# Antibody mutations against a Bradyrhizobium PepSY domain-containing protein

Target, a PepSY domain-containing protein from an unclassified Bradyrhizobium: MPAAAGDHDKGAPDAVRRAVEAGEIRSLADILASLRGKLPGEIAGVEIERARGRWIYEFRLIDDKGRLYEAHVDARSGEIERIKEK

Starting antibody Fv, with heavy (H:) and light (L:) chains each numbered sequentially: VH: QVQLVQSGAEVKKPGASVKVSCKASGYTLTSRFSNWVRQAPGQGLEWMGWIGLRSGKTNYAQKVQGRVTMTADTSTSTAYMDLRSLRSDDTAVYYCARRPREDEPISLMAMVVWGQGTTVTVSS VL: DIVMTQTPLSLSVTPGQPASISCKSSQSYSEKIYIPLLYWYLQKPGQPPQLLIYEISTRFSGVPDRFSGSGSGTDFTLKISRVEAEDVGIYYCMQLRDFLFTFGQGTKVEIK

Co-folded model of the target and the binder:
Amino acid sequence: MPAAAGDHDKGAPDAVRRAVEAGEIRSLADILASLRGKLPGEIAGVEIERARGRWIYEFRLIDDKGRLYEAHVDARSGEIERIKEK
Amino acid sequence: QVQLVQSGAEVKKPGASVKVSCKASGYTLTSRFSNWVRQAPGQGLEWMGWIGLRSGKTNYAQKVQGRVTMTADTSTSTAYMDLRSLRSDDTAVYYCARRPREDEPISLMAMVVWGQGTTVTVSS
Amino acid sequence: DIVMTQTPLSLSVTPGQPASISCKSSQSYSEKIYIPLLYWYLQKPGQPPQLLIYEISTRFSGVPDRFSGSGSGTDFTLKISRVEAEDVGIYYCMQLRDFLFTFGQGTKVEIK
């Protein structure tokens, strides 16, 4: 397992950037375009994490009734893995 | 033509309250969220909070938490921002801003349509 | 504790020359990395702000193609390929993160 970043705080965002540049994952802009109309509500936050060897975009969502959701999207494939009301 | 119309300028003394209104027409009637942003003279933009127009759910910036109340009247498509315990550093132009609900590529509660601004002056 | 840092805070540009504005979001490293949803606004003198770029790189309707946005992670850039007189004003980046909006300090662009 290669080390993704050095000892700098900037290393973690650089790892995501490098993964996009290398084609290992899709950029946030590309993922957002592919998800249009598929999520419940409006996106109000995004995180990315590495889990079980994969990068996962996590979207925080709010609909017009004020309900909150979290959606997990595989950053390589763009597949929605789950949506959970919070 | 102008699709978000705000109430007129206010002059207040420290300790008072101000309530600014923001009424929508046209395609902005369909907005789901309204933001409030202020700008002190010669300063940058400062987000104050948003309100879900149907839900009444609010989220406020930490700096104004406890002094601000945002409300909405869906029947008139009007949002309100009430700021209490005014101080001289609350002197600013106050803007409302909304994203119309339509088949637009813009996701989120982004600020697309802005009101003309309401000048609030707090002086002794 | 979200902070957006713009550089430079002012630019004086000869007409027809390019301009570039940087915006950096504060971030702490962990298993989760917050990704700013990033926007650019222009506030012309005496006017409310107007949207230029949303979702990092997408131009809003009617915005000339001399404006472009780019970036990833926490580092973002607005470029104007050829500055025109109507481009003067104050440029703000803004992020949406965890239901909160945060503006940068602004970059004043002037013609010299």

All structures and binding outcomes here are computed predictions, not measurements.

## CDR-L1 and the surrounding loops

Step 1. Is the L:I35L variant likely to gain or lose affinity for the target?

Prediction: Likely to gain affinity. This CDR-L1 residue keeps its backbone hydrogen bond with target V46 and still rests against L28 and I48, but trades contact with E47 for Y57. Leucine branches farther from the backbone, which may suit this hydrophobic patch. H:R32 also gains a salt bridge to target E42. The variant becomes the running best.

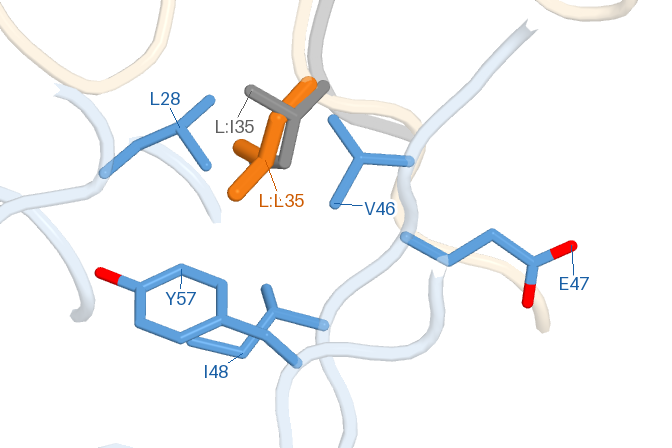
L:I35L (old side chain gray, new orange) with target L28, V46, E47, I48 and Y57 (blue). These views use one predicted model apiece and draw its polar contacts as dashes; the text counts only contacts that most of the models share.

Step 2. Is the variant with L:Q27V, L:Y54Q and L:D98F worse at binding than the running best?

Prediction: Yes, far worse. In CDR-L3, L:D98F gives up a salt bridge to target R60 and a backbone hydrogen bond with A44. L:V27 still meets target P13, while framework L:Q54 loses a faint contact with R36. Both H:R32 and H:R99 lose their salt bridges to target E42. No single mutation can be blamed.

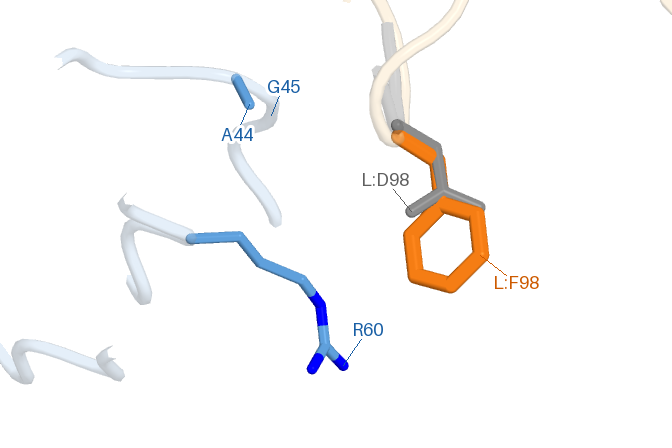
L:D98F with target A44, G45 and R60.

Step 3. Is binding diminished in the variant with H:P105E and L:L37I?

Prediction: No; it is enhanced. In CDR-H3, proline only grazes target R36, whereas H:E105 lies against it and makes a backbone hydrogen bond. L:I37 keeps hydrophobic contact with target L32 and V46 but leaves I43. Closer engagement of R36 may help, though neither mutation is tested alone. Both are carried forward.

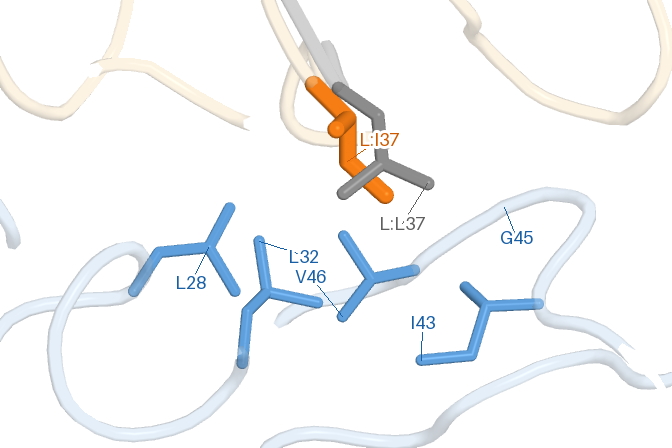
L:L37I with target L28, L32, I43, G45 and V46.

Step 4. Do H:R99L, L:Y34W and L:D98Y together weaken or strengthen binding?

Prediction: Neither; it's steady. H:R99L and L:D98Y remove salt bridges to target E42 and R60, respectively, and L:W34 shifts from target E47 to V46. In return, target A44 gains a backbone hydrogen bond with L:Y98 and contact with H:M109, which may offset the losses. The running best is unchanged.

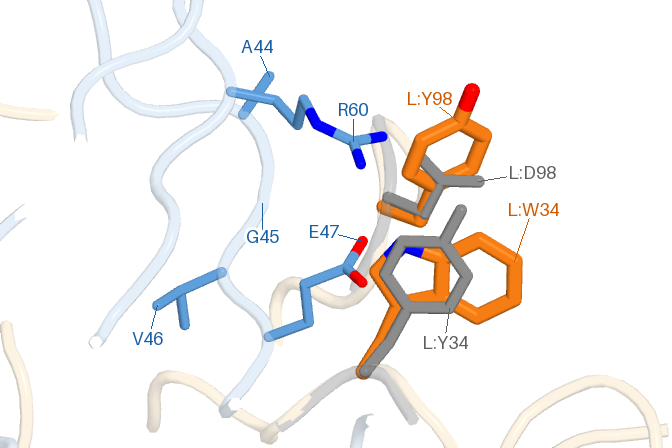
L:Y34W and L:D98Y with target A44, V46, E47 and R60.

Step 5. Is the variant with H:R32Y, L:Y54M and L:S57G likely to gain or lose affinity?

Prediction: Likely to lose affinity. In CDR-H1, H:Y32 still touches target E42 and D64 but cannot form arginine's salt bridge to E42. The light-chain mutations remove slight contacts with target R36 and A29. Lost charge pairing may contribute, but so may replacing L:Y54, which also changes in step 2.

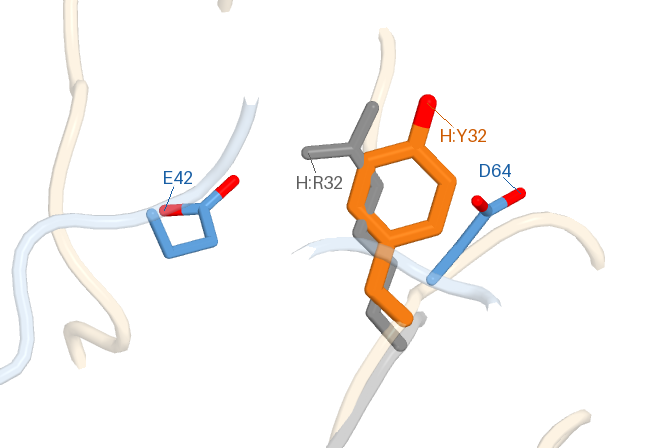
H:R32Y with target E42 and D64.

## The light chain around target E47

Step 6. Is the variant with L:K32Q and L:E55D worse at binding than the running best?

Prediction: No, it is about equivalent. L:K32Q exchanges a salt bridge to target E47 for contact with G11 and a backbone hydrogen bond with A12. It also removes a positive charge near target R60, which may compensate. In CDR-L2, the shorter L:D55 still touches target L32 but loses the salt bridge to R36. Neither mutation is kept.

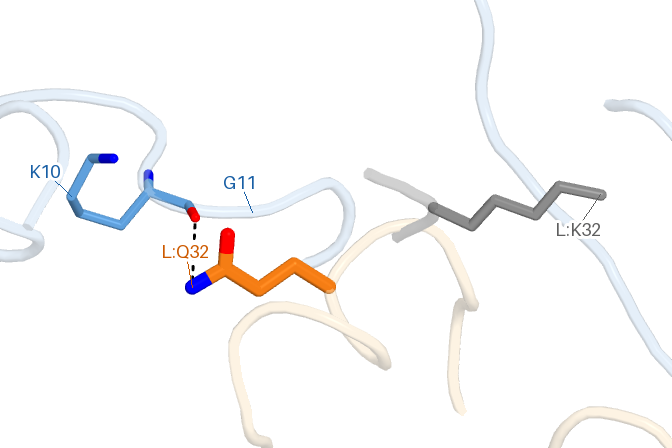
L:K32Q with target K10 and G11, the old binder overlaid on the new pose.

Step 7. Is binding diminished in the L:K32N variant?

Prediction: No, it is undiminished. Asparagine loses the salt bridge to target E47 and only brushes K10 through P13, while L:I33 shifts its packing from target I48 to E47. That salt bridge again appears dispensable. The running best stands.

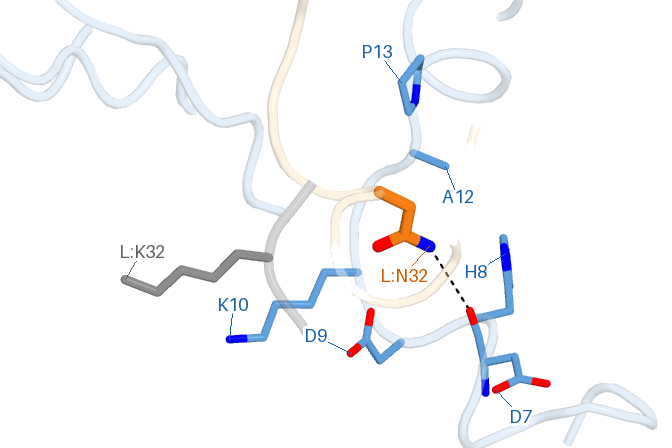
L:K32N with target D7 through K10, A12 and P13, the old binder overlaid on the new pose.

Step 8. Does L:Y34F weaken or strengthen binding?

Prediction: Neither; it's steady. Removing the hydroxyl ends the hydrogen bond to target E47, but the ring stays against E47 and now meets R60. The bond seems to add little, perhaps because water competes for it. The mutation is not kept.

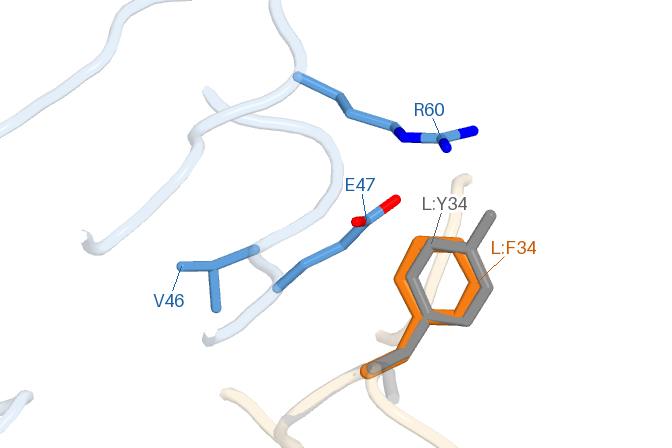
L:Y34F with target V46, E47 and R60.

## The CDR3 loops and their neighbors

Step 9. Is the variant with H:I106V, H:L108K and L:Y34Q likely to gain or lose affinity?

Prediction: Likely to gain affinity. H:K108 preserves leucine's packing and backbone hydrogen bond with target E42 and adds a salt bridge to D64. H:V106 makes no lasting contact, and L:Q34 touches target E47 without tyrosine's hydrogen bond.

Elsewhere, H:R32 pairs with target D64, H:S107 hydrogen-bonds to E42 and H:M109 meets A44, although H:R99 loses its bridge to E42. Lysine between two acidic residues is a plausible source of the gain, but its effect is not isolated. All three mutations join the running best.

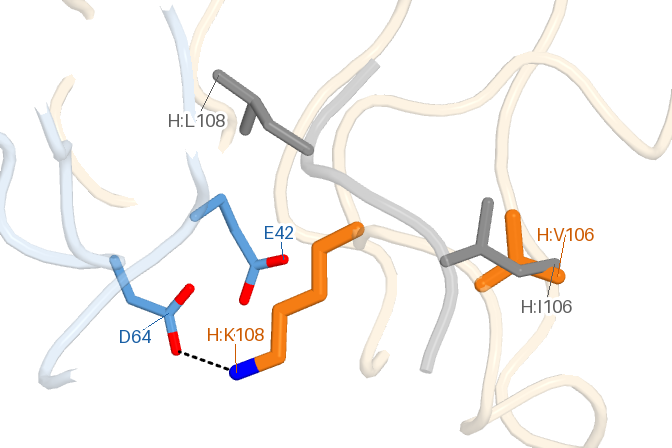
H:L108K and H:I106V with target E42 and D64, the old binder overlaid on the new pose.

Step 10. Is the variant with L:K32Y, L:L96Y and L:F99L worse at binding than the running best?

Prediction: Yes, much worse. L:K32Y loses a salt bridge to target E58 and leaves only glancing contacts. In CDR-L3, L:F99L loses the backbone hydrogen bond with target A44 and contact with R60. L:Y96 still touches target A44, but H:M109 loses both A44 and E42. A disturbed fit around the small alanine may be responsible.

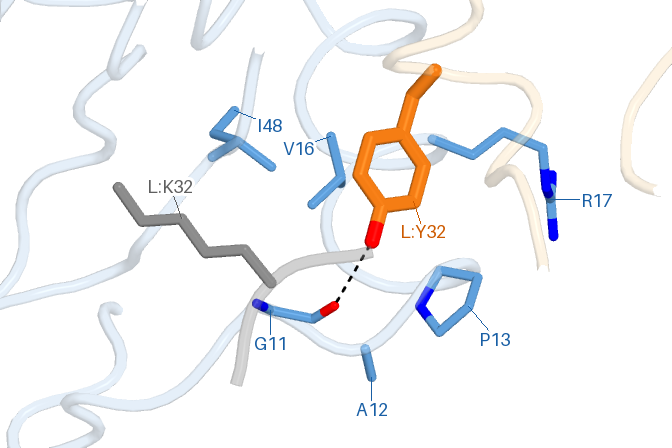
L:K32Y with target G11, A12, P13, V16, R17 and I48, the old binder overlaid on the new pose.

Step 11. Is binding diminished in the variant with H:S55N and H:S107L?

Prediction: Yes, diminished. In CDR-H2, H:S55N extends contact from target K65 to D64 and G66 and adds a hydrogen bond to the D64 backbone. However, H:L107 cannot make serine's hydrogen bond to target E42 and finds no stable contact. That loss may outweigh the additions.

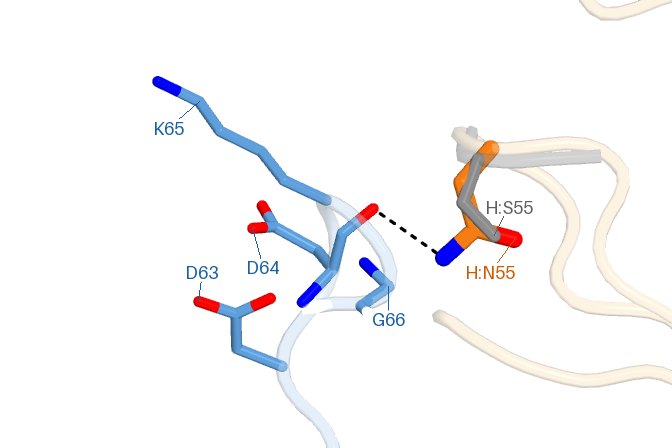
H:S55N with target D63, D64, K65 and G66.

Step 12. Does L:F99Y weaken or strengthen binding?

Prediction: Neither; it's steady. Tyrosine retains the backbone hydrogen bond with target A44 and sits against A44, R60 and L68, losing only I62. Either aromatic ring appears to serve here, and the running best keeps phenylalanine.

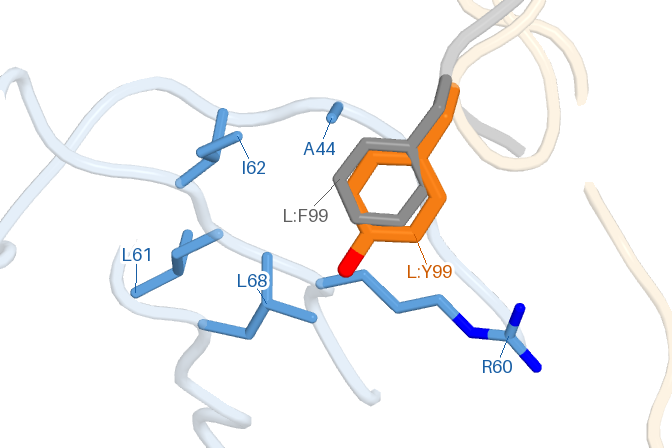
L:F99Y with target A44, R60, L61, I62 and L68.

Step 13. Is the variant combining L:Y29D with L:F99Y likely to gain or lose affinity?

Prediction: Likely neither; affinity probably holds. L:Y99 behaves as before. Neither L:Y29 nor L:D29 has a persistent target contact, which may explain why this CDR-L1 position accepts a charge. The pair is not carried forward.

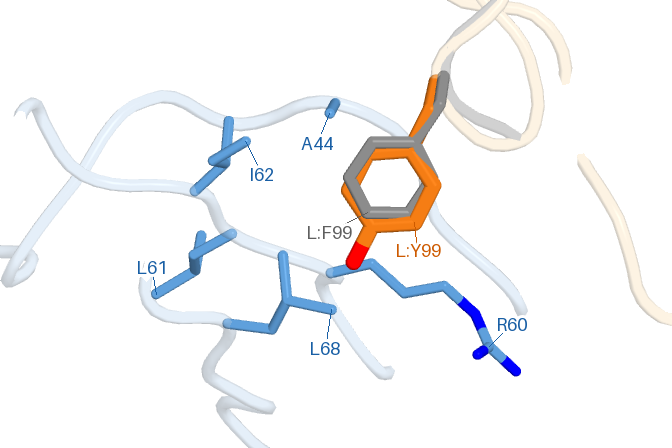
L:F99Y beside target A44, R60, I62 and L68.

## Contacts along the target's helices, strands and loops

Step 14. Is the variant with H:K57R, H:E105F and L:P36R worse at binding than the running best?

Prediction: Yes, it is worse. H:R57 keeps the hydrogen bond to the target G66 backbone and shifts its packing from G66 to I62. Positions H:105 and L:36 only skim target R36 and L28, respectively, both before and after. These contacts do not explain the decline.

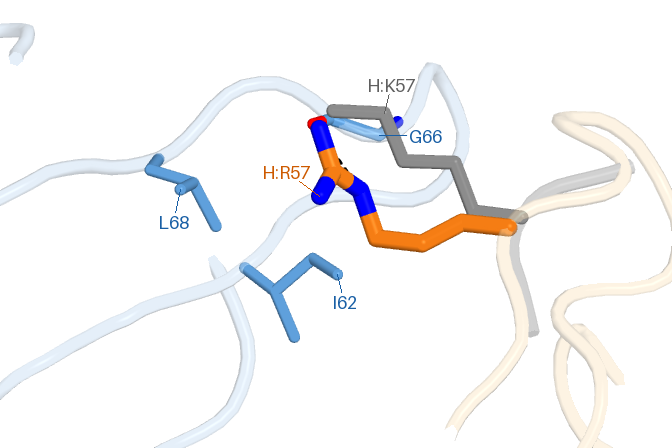
H:K57R with target I62, G66 and L68.

Step 15. Is binding diminished in the variant with H:E105P, L:Q34Y and L:L35I?

Prediction: Yes, diminished. All three restore starting residues. Position H:105 still grazes target R36 and L:34 still meets E47, but L:I35 loses target Y57. This agrees with step 1 in suggesting that leucine fits better, though the other reversions may contribute.

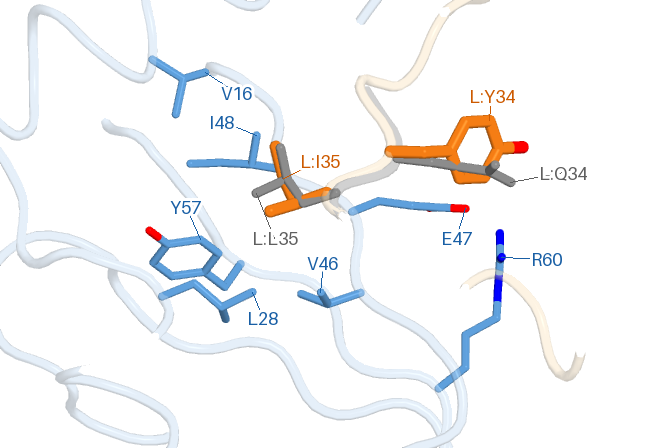
L:L35I and L:Q34Y with target L28, V46, E47, I48 and Y57.

Step 16. Do H:R32N and L:L96M together weaken or strengthen binding?

Prediction: Neither; it's steady. H:R32N loses its contact and salt bridge with target D64. Flexible L:M96 keeps target A44 and adds I43, and L:D75 gains a salt bridge to target R17. Either these gains compensate or the arginine matters little. The running best stays.

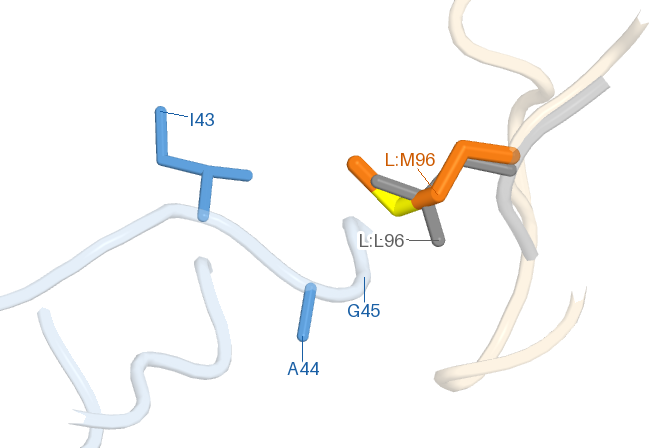
L:L96M with target I43, A44 and G45.

Step 17. Is the variant with L:I56V and L:L96W likely to gain or lose affinity?

Prediction: Likely to lose a great deal. In CDR-L2, the smaller L:V56 keeps target A29 but loses L28. L:W96 touches target I43 and A44 and hydrogen-bonds to the I43 backbone, yet H:M109 loses A44 and L:F99 loses I62. As in step 10, a bulky ring at L:96 may crowd its neighbors, though neither step tests this alone.

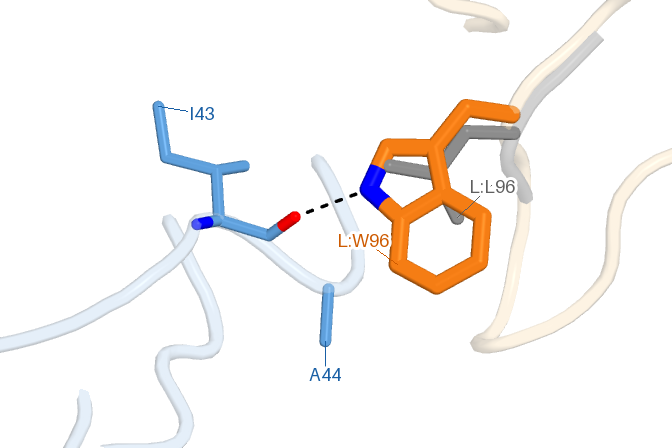
L:L96W with target I43 and A44.

## The whole interface

The best design comes from step 9 and is predicted to bind far better than the start. It carries H:P105E, H:I106V, H:L108K, L:Y34Q, L:I35L and L:L37I.

Its sequence: VH: QVQLVQSGAEVKKPGASVKVSCKASGYTLTSRFSNWVRQAPGQGLEWMGWIGLRSGKTNYAQKVQGRVTMTADTSTSTAYMDLRSLRSDDTAVYYCARRPREDEEVSKMAMVVWGQGTTVTVSS VL: DIVMTQTPLSLSVTPGQPASISCKSSQSYSEKIQLPILYWYLQKPGQPPQLLIYEISTRFSGVPDRFSGSGSGTDFTLKISRVEAEDVGIYYCMQLRDFLFTFGQGTKVEIK

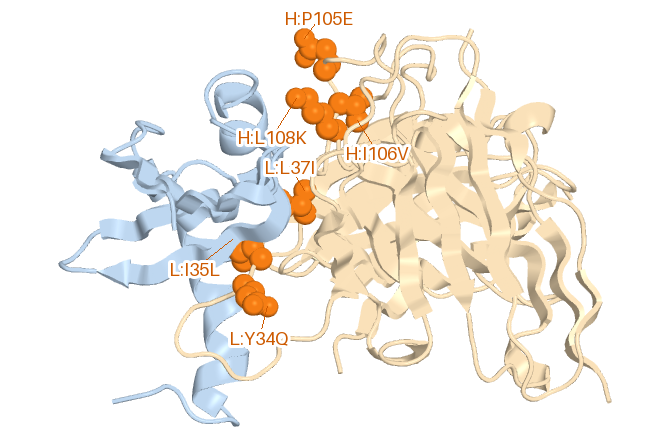
The final complex, with the target pale blue, the binder pale orange and side chains that differ from the start as orange spheres.

The predictions favor a binder that pairs its backbone with the target's strand, through L:I33, L:L35 and L:F99 to target I48, V46 and A44. Hydrophobic side chains surround this pairing. Leucine at L:35 has the clearest support, while L:I37 and L:I56 cover target L32 and L28. Position L:99 accepts phenylalanine or tyrosine, and L:96 leucine or methionine.

At acidic target E42 and D64, the predictions favor lysine at H:108 and a small hydrogen-bond donor at H:107. Salt bridges and hydrogen bonds to target E47 appear optional. They disfavor variants with large rings at L:96, leucine at H:107 or replacements of L:Y54, although each of these cautions rests on mutations made in combination.